Substitutions in a minibinder against a bacterial peroxiredoxin

A cysteine in the first turn of a helix, with a threonine and an arginine nearby, is the signature of the site considered here. It belongs to a bacterial thioredoxin-dependent peroxiredoxin, an enzyme that reduces peroxides. All structures and binding changes below came from a computer model that evaluated predicted interfaces, and none was measured.

Target sequence: MLKEGERAPDFKLKSQDGSVVQLSNLLTSGFVVLYFYPKDDTPGCKKQACSFRDLSQEFRAEGAEIIGISVDDVASHKQFHEKYGLNFTLLADPDKKVTEMYGVKSTLGMAKRVTFVIDQGGIIKKIYPDVDVAVHAQEVLSFIKSLKKK

Starting binder, 81 residues: SPKRKKSKEELRLERRLRKARSKYGEAADLFVILMRALKKLGKKPSKKRRQIIAAIARARRKMRKYGRIIRRLQRKIKKLQ

Predicted starting complex, target first:
Amino acid sequence: MLKEGERAPDFKLKSQDGSVVQLSNLLTSGFVVLYFYPKDDTPGCKKQACSFRDLSQEFRAEGAEIIGISVDDVASHKQFHEKYGLNFTLLADPDKKVTEMYGVKSTLGMAKRVTFVIDQGGIIKKIYPDVDVAVHAQEVLSFIKSLKKK
Amino acid sequence: SPKRKKSKEELRLERRLRKARSKYGEAADLFVILMRALKKLGKKPSKKRRQIIAAIARARRKMRKYGRIIRRLQRKIKKLQ
């Protein structure tokens, strides 16, 4: 498992729209909230995604981009994204290579619910290995605000 | 009630509650995933079908386990407030 203070491994994956997204390119603009989740359109994954959607403007105001990643394919992400009006990027990792690289692959071959907050220098500032989806989006936002000392 | 500073014990219990809620949520999501997989597979006996049924049973046991832990921790935290 990666540790806080380590460099986040770089990667390229396709978004829900089929576009190629690279982590290092996103980081040039600020923080990335990279959250792994098991599967599109389960109760917990829905609640987590909708909570991030509802706070997306507040994250953007703090210079943070929300990125969701699971082992579902692009088509599944597109459907999930459209169904709930999501307004942030979902990355498809059907080969599970990035999930494995981040050390968050479960024994069932899905991504565990783990969130990484990564700063502009590519350094992992916070890892949430145990996520309560009811409070998670707000707690991540509060953490980023505390780093900016506002 | 007036706001107050949380004790070290209350903070410890809240960390345990957070972990228990996380584990409950993981089991609940897995339960839904496995139920969908079982429905898609159909009713023809197979090793895969038996494995999915066993996994569903394990997910349900985890939900019951962590459900009990959550309720116990909530009661303990309430007593400190």

The binder laid its first helix across the surface around the target's C45. Binder residues R18, R21 and S22 faced an acidic stretch of the target, D29 sat near the cysteine, and L30, V32, I33 and R36 met the surrounding residues. Each round made substitutions in the parent, meaning the best design so far, and was compared with it.

The first round tested R21->F, and predicted recognition of the target was much poorer. The binder's arginine had lain against target D132 and formed a salt bridge with it. Phenylalanine still touched D132 but offered no opposite charge, which probably explains the loss.

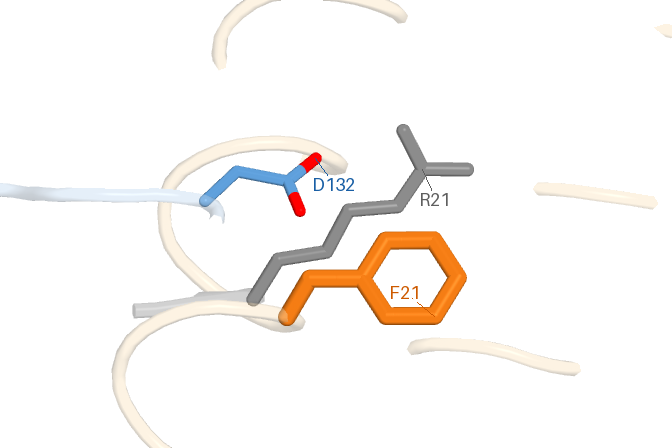
R21->F beside target D132, with the old side chain in gray, the new one in orange and target residues in blue. In every panel, a dashed line is a polar contact in that particular model; the text goes by what most predictions agree on, which may be fewer bonds.

Next came D29->A, which was expected to make binding far weaker. The binder's aspartate had hydrogen-bonded to target T42 and the backbone of G44, and formed a salt bridge with target R113. A carboxylate suits a spot lined with hydrogen-bond donors and a positive charge. Alanine can engage neither, and the model could not place this variant reliably.

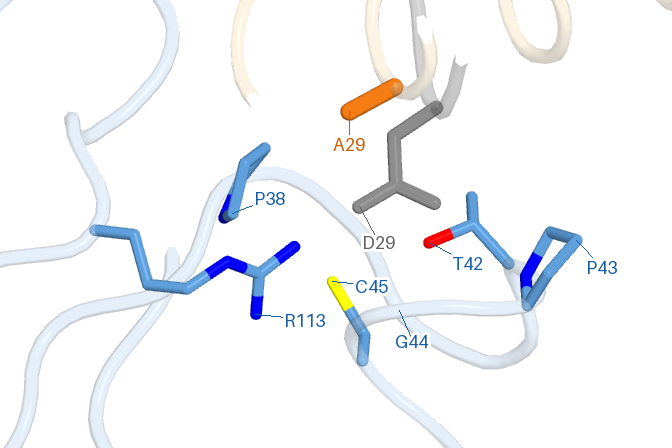
D29->A laid onto the parent's pose, with target T42, G44, C45 and R113.

The V32->Y variant was modelled to associate about as readily as the parent. Valine had rested on target P43, and the larger tyrosine reached T42 as well. Meanwhile, binder R36 lost its hydrogen bond to the backbone of target D41. The position evidently had room for a ring, but with no net benefit the valine stayed.

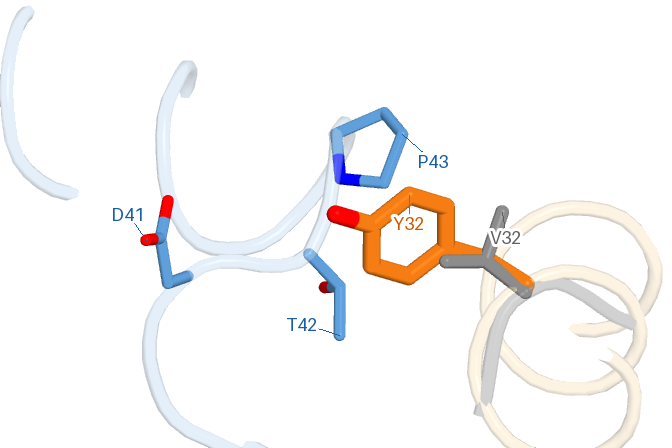
V32->Y with target D41, T42 and P43.

For the variant combining L30->K and R36->Y, predicted affinity was far lower than the parent's. Lysine still touched target L108, as leucine had, but brought a charge to a hydrophobic contact. Tyrosine gave up the arginine's hydrogen bond to the backbone of target D41 and found no lasting partner. Either substitution could have been responsible.

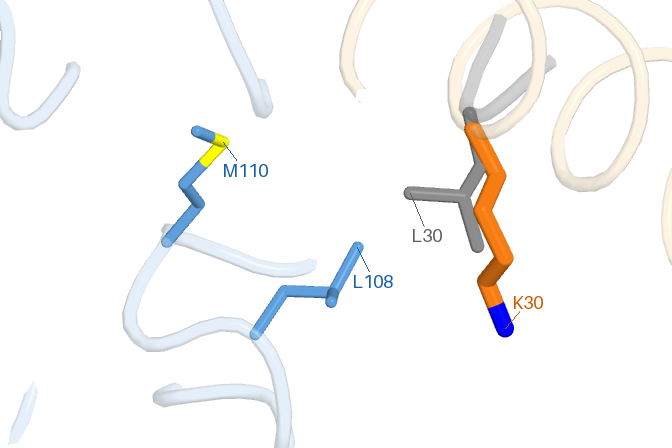
L30->K with target L108 and M110.

The binder carrying S22->A and L30->R was predicted to underperform the parent. Alanine stayed against target D130 and V131 but lacked the serine's hydrogen bond to the V131 backbone. Arginine kept the contact with target L108. Both setbacks involving position 30 had put a positive charge beside that leucine, a suggestive pattern, although neither round tested the charge alone.

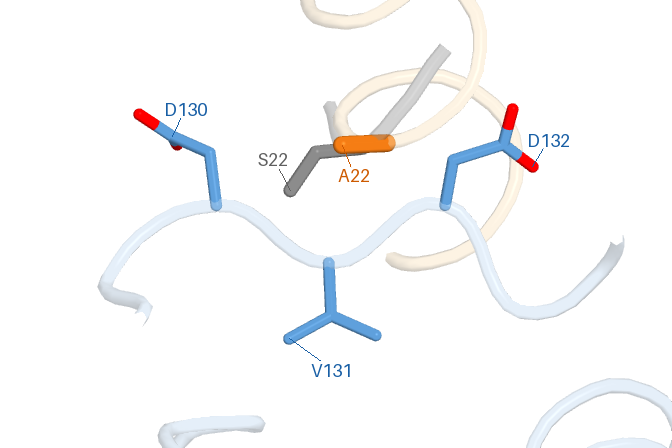
S22->A with target D130, V131 and D132.

In the R18->E variant, modelled recognition was poorer. The binder's arginine had formed a salt bridge with target E139 and a hydrogen bond to the backbone of D130. Glutamate lost both and placed a negative charge near E139, while binder E26 now lay close to target D130. Repulsion from this acidic surface is a likely cause.

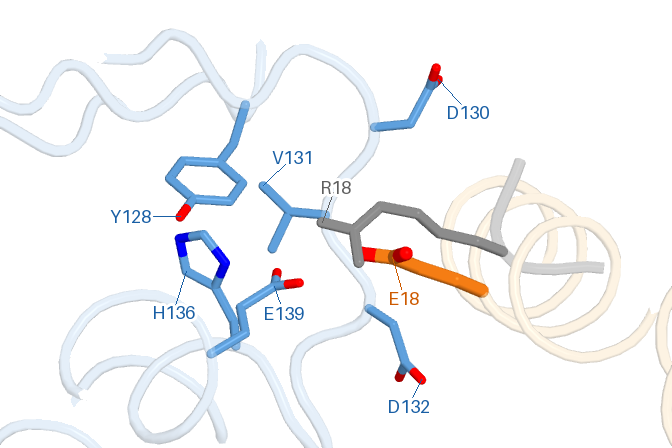
R18->E with target D130, D132 and E139.

There was reason to expect that E26->W made binding stronger. The binder's glutamate had no consistent partner, whereas tryptophan settled against target P38, S106 and M110. Its broad ring probably helped by covering a largely nonpolar patch, and removing an acid from the neighbourhood of target D130 may have helped too. This variant became the parent.

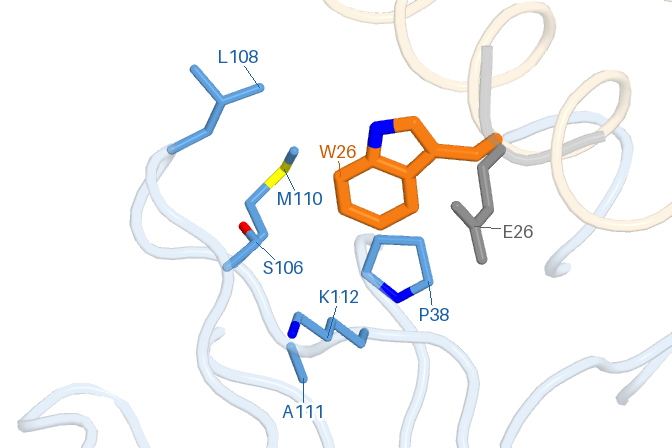
E26->W with target P38, S106 and M110.

With R18->D and I33->V together, the binder was predicted to associate much less readily than its new parent. Aspartate lost the arginine's links to target D130 and E139 and sat near the like charge of D132. The shorter valine retained target K39 and M110 but no longer reached T42. The acid at position 18 echoed the earlier glutamate, though the valine's share could not be separated.

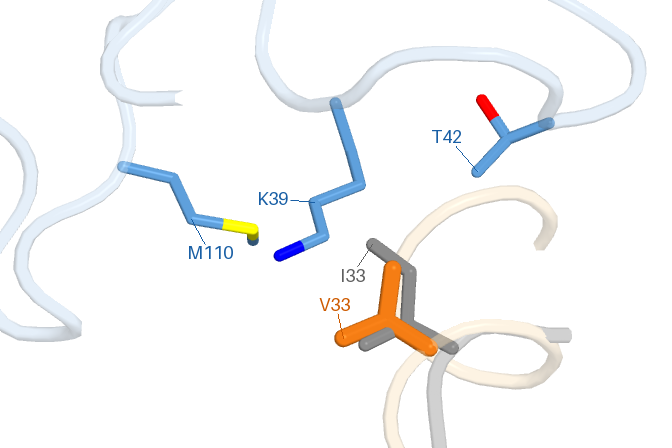
I33->V with target K39, T42 and M110.

For G25->Y combined with L30->I, computed affinity was higher than the parent's. Glycine had made no regular contact, and tyrosine filled the space against target P43, G44, K47 and V133. Isoleucine touched target L108 just as leucine had. Nearby contacts shifted too: binder R18 traded its hydrogen bond to the D130 backbone for contact with D132, R21 reached target A134, and S22 hydrogen-bonded to D130, while I33 let go of target T42.

The tyrosine's new packing is the more obvious explanation, and replacing glycine can also steady a helix, but neither substitution was tested alone. Both joined W26 in the parent.

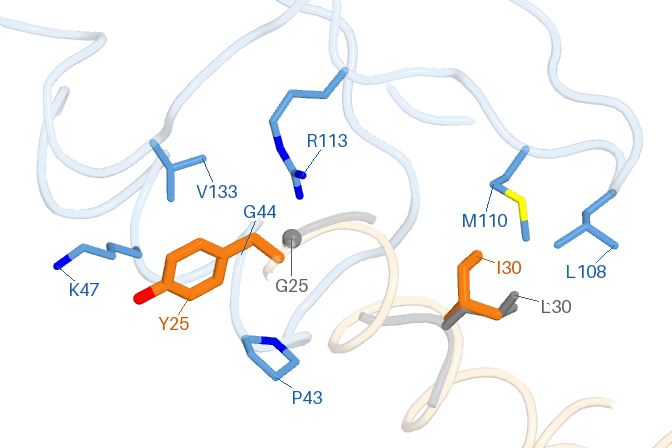
G25->Y and L30->I with target P43, G44, K47, L108 and V133.

The binder carrying S22->T and D29->H was predicted to fall far short of that parent. Serine had hydrogen-bonded to target D130 and the V131 backbone, and aspartate had tied together target T42, G44 and R113. The variant had no dependable bound arrangement, so the contacts of its new side chains could not be read.

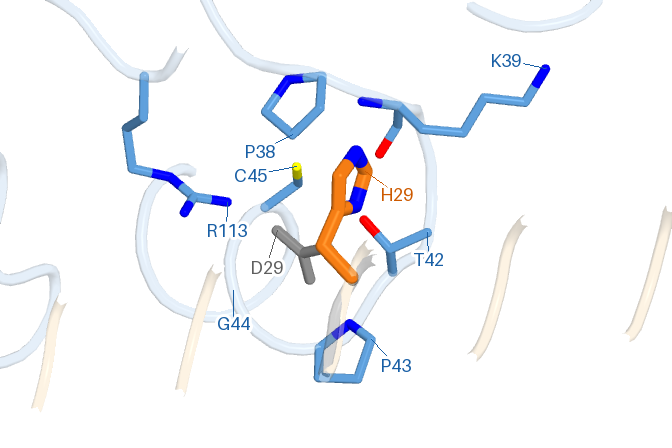
D29->H laid onto the parent's pose, with target T42, G44, C45 and R113.

With D29->H alone, predicted recognition was also much poorer, and the placement was again uncertain. Histidine can form hydrogen bonds, but it is bulkier than aspartate and has no negative charge to offer target R113. This substitution was enough to account for the preceding result, leaving the effect of threonine at position 22 unknown.

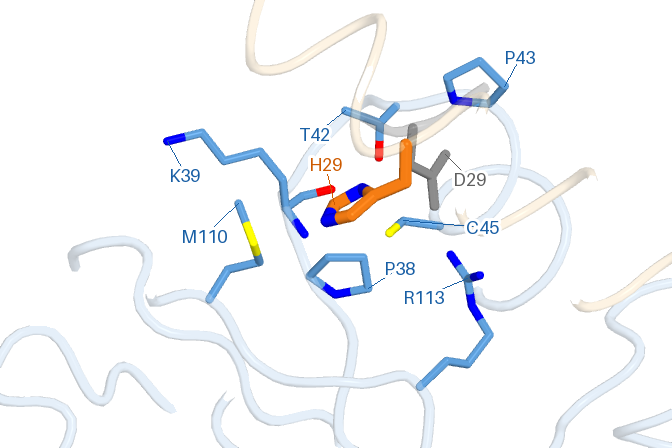
D29->H alone, laid onto the parent's pose, with target P38, T42, C45 and R113.

D29->P was expected to weaken binding greatly. Proline touched target P38 and T42 but made none of the aspartate's polar bonds, and it also tends to distort helices. Binder Y25 gained a backbone hydrogen bond to target R113 but left K47, while binder S22 and R36 lost hydrogen bonds to the backbones of target V131 and D40, respectively.

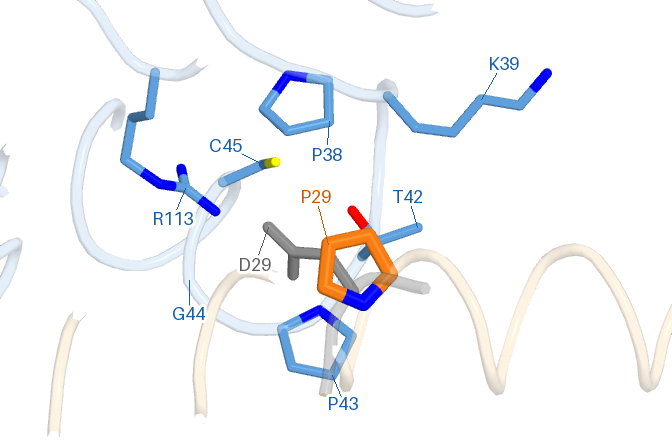
D29->P with target P38, T42, G44 and R113.

The I30->V variant was modelled to associate as readily as the parent. Valine, one carbon smaller than isoleucine, still rested on target L108. A modest hydrophobic side chain appeared sufficient here, and the parent kept I30.

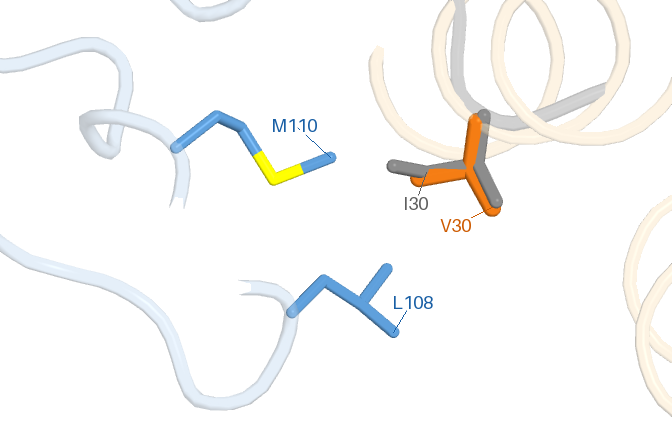
I30->V with target L108 and M110.

For R18->Q together with K19->R, predicted affinity was similar to the parent's. Glutamine stayed against target D132 and V135 but lost the salt bridge to E139. At position 19, where lysine had only grazed target D130, arginine formed a salt bridge with it. One charge pair may have offset the other, or a neutral residue at 18 may simply cost little. Neither substitution was kept.

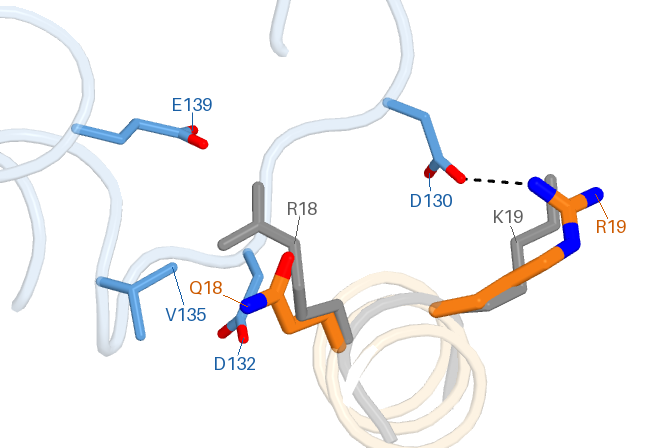
R18->Q and K19->R with target D130, D132, V135 and E139.

The binder carrying only S22->A was predicted to match the parent. Alanine gave up the hydrogen bonds to target D130 and V131 and simply lay against D130, so the hydroxyl seemed dispensable. That points toward L30->R as the trouble in the earlier pairing, although the parent had changed since then. Serine was retained.

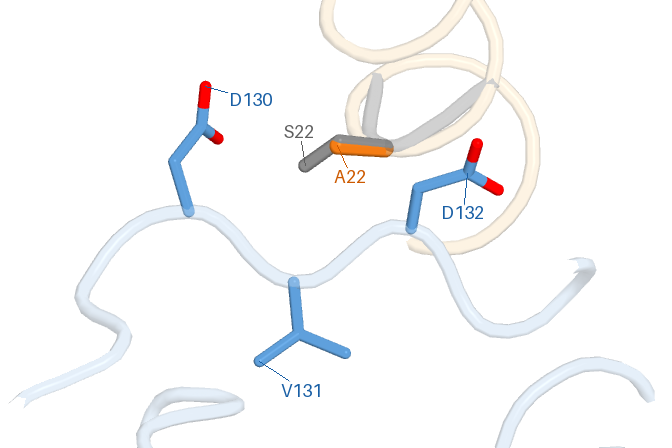
S22->A with target D130, V131 and D132.

In the D29->F variant, computed recognition was much poorer. The ring contacted target P38, K39, T42 and M110, but the aspartate's hydrogen bonds and salt bridge were gone. Binder W26, I30 and V32 also lost contact with target K112, L108 and T42, respectively. Nonpolar bulk apparently could not stand in for the carboxylate.

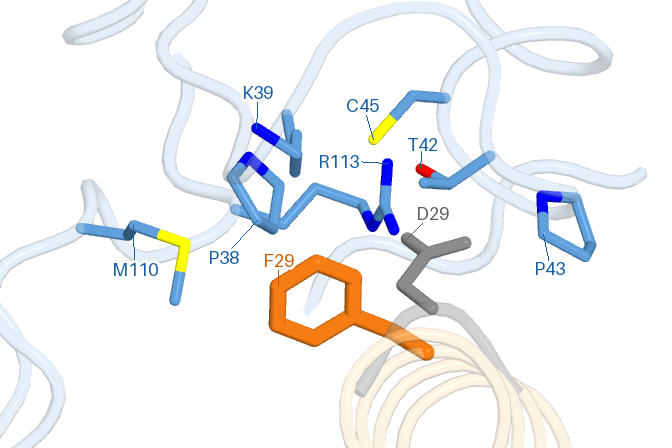
D29->F with target P38, K39, T42, M110 and R113.

There was reason to expect far weaker binding from R21->Y combined with S22->W. Tyrosine touched target D132 without the arginine's salt bridge, as phenylalanine had. Tryptophan lay on target D130 and V131 in place of the serine's hydrogen bonds. Binder R18 regained its bond to the D130 backbone, but W26 lost target K112 and D29 lost target P38. The missing salt bridge and crowding at position 22 are both plausible causes.

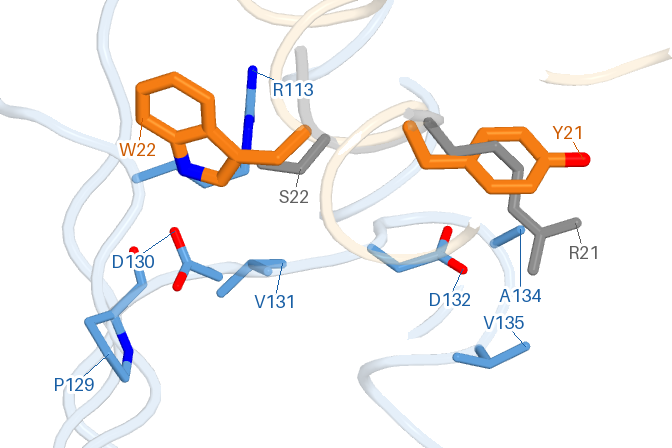
R21->Y and S22->W with target D130, V131, D132 and A134.

The R36->E variant was predicted to associate about as readily as the parent. The binder's arginine had hydrogen-bonded to the backbones of target D40 and D41, whereas glutamate only brushed K39. Those bonds seemed to contribute little, which casts suspicion on L30->K in the earlier pairing with R36->Y, without settling it. The parent kept R36.

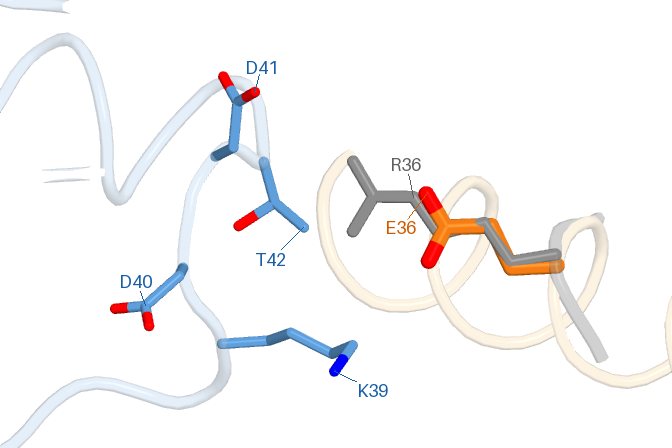
R36->E with target K39, D40 and D41.

The best design overall therefore carried G25->Y, E26->W and L30->I. It had a confidently modelled interface and was predicted to bind far better than the starting binder.

Final sequence: SPKRKKSKEELRLERRLRKARSKYYWAADIFVILMRALKKLGKKPSKKRRQIIAAIARARRKMRKYGRIIRRLQRKIKKLQ

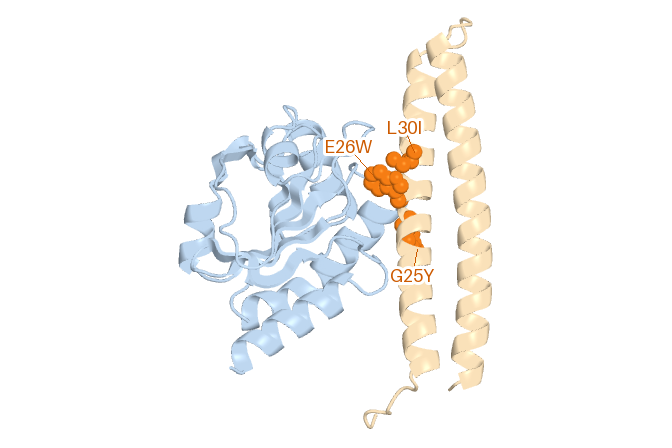
The final complex, with the target in pale blue, the binder in pale orange and side chains that differ from the start as orange spheres.

Against this target, the predictions favor an aspartate at binder position 29, bonded to target T42, G44 and R113. Alanine, histidine, proline and phenylalanine all fared much worse there. Around that anchor they favor large aromatic side chains where the starting helix made little contact: tryptophan at 26 against target P38 and S106, and probably tyrosine at 25 against target P43, G44, K47 and V133.

Facing the target's acidic D130, D132 and E139, the predictions favor arginine over an aromatic ring at binder position 21, and disfavor acids at 18. Position 22 accepted serine or alanine, while larger residues appeared only in unfavorable pairs. Position 30 suited isoleucine or valine against target L108, and positive charge there looks best avoided. Isoleucine at 33 remained against target K39 and M110 but was never tested alone. Positions 32 and 36 were more forgiving, accepting tyrosine and glutamate, respectively, with little change in predicted binding.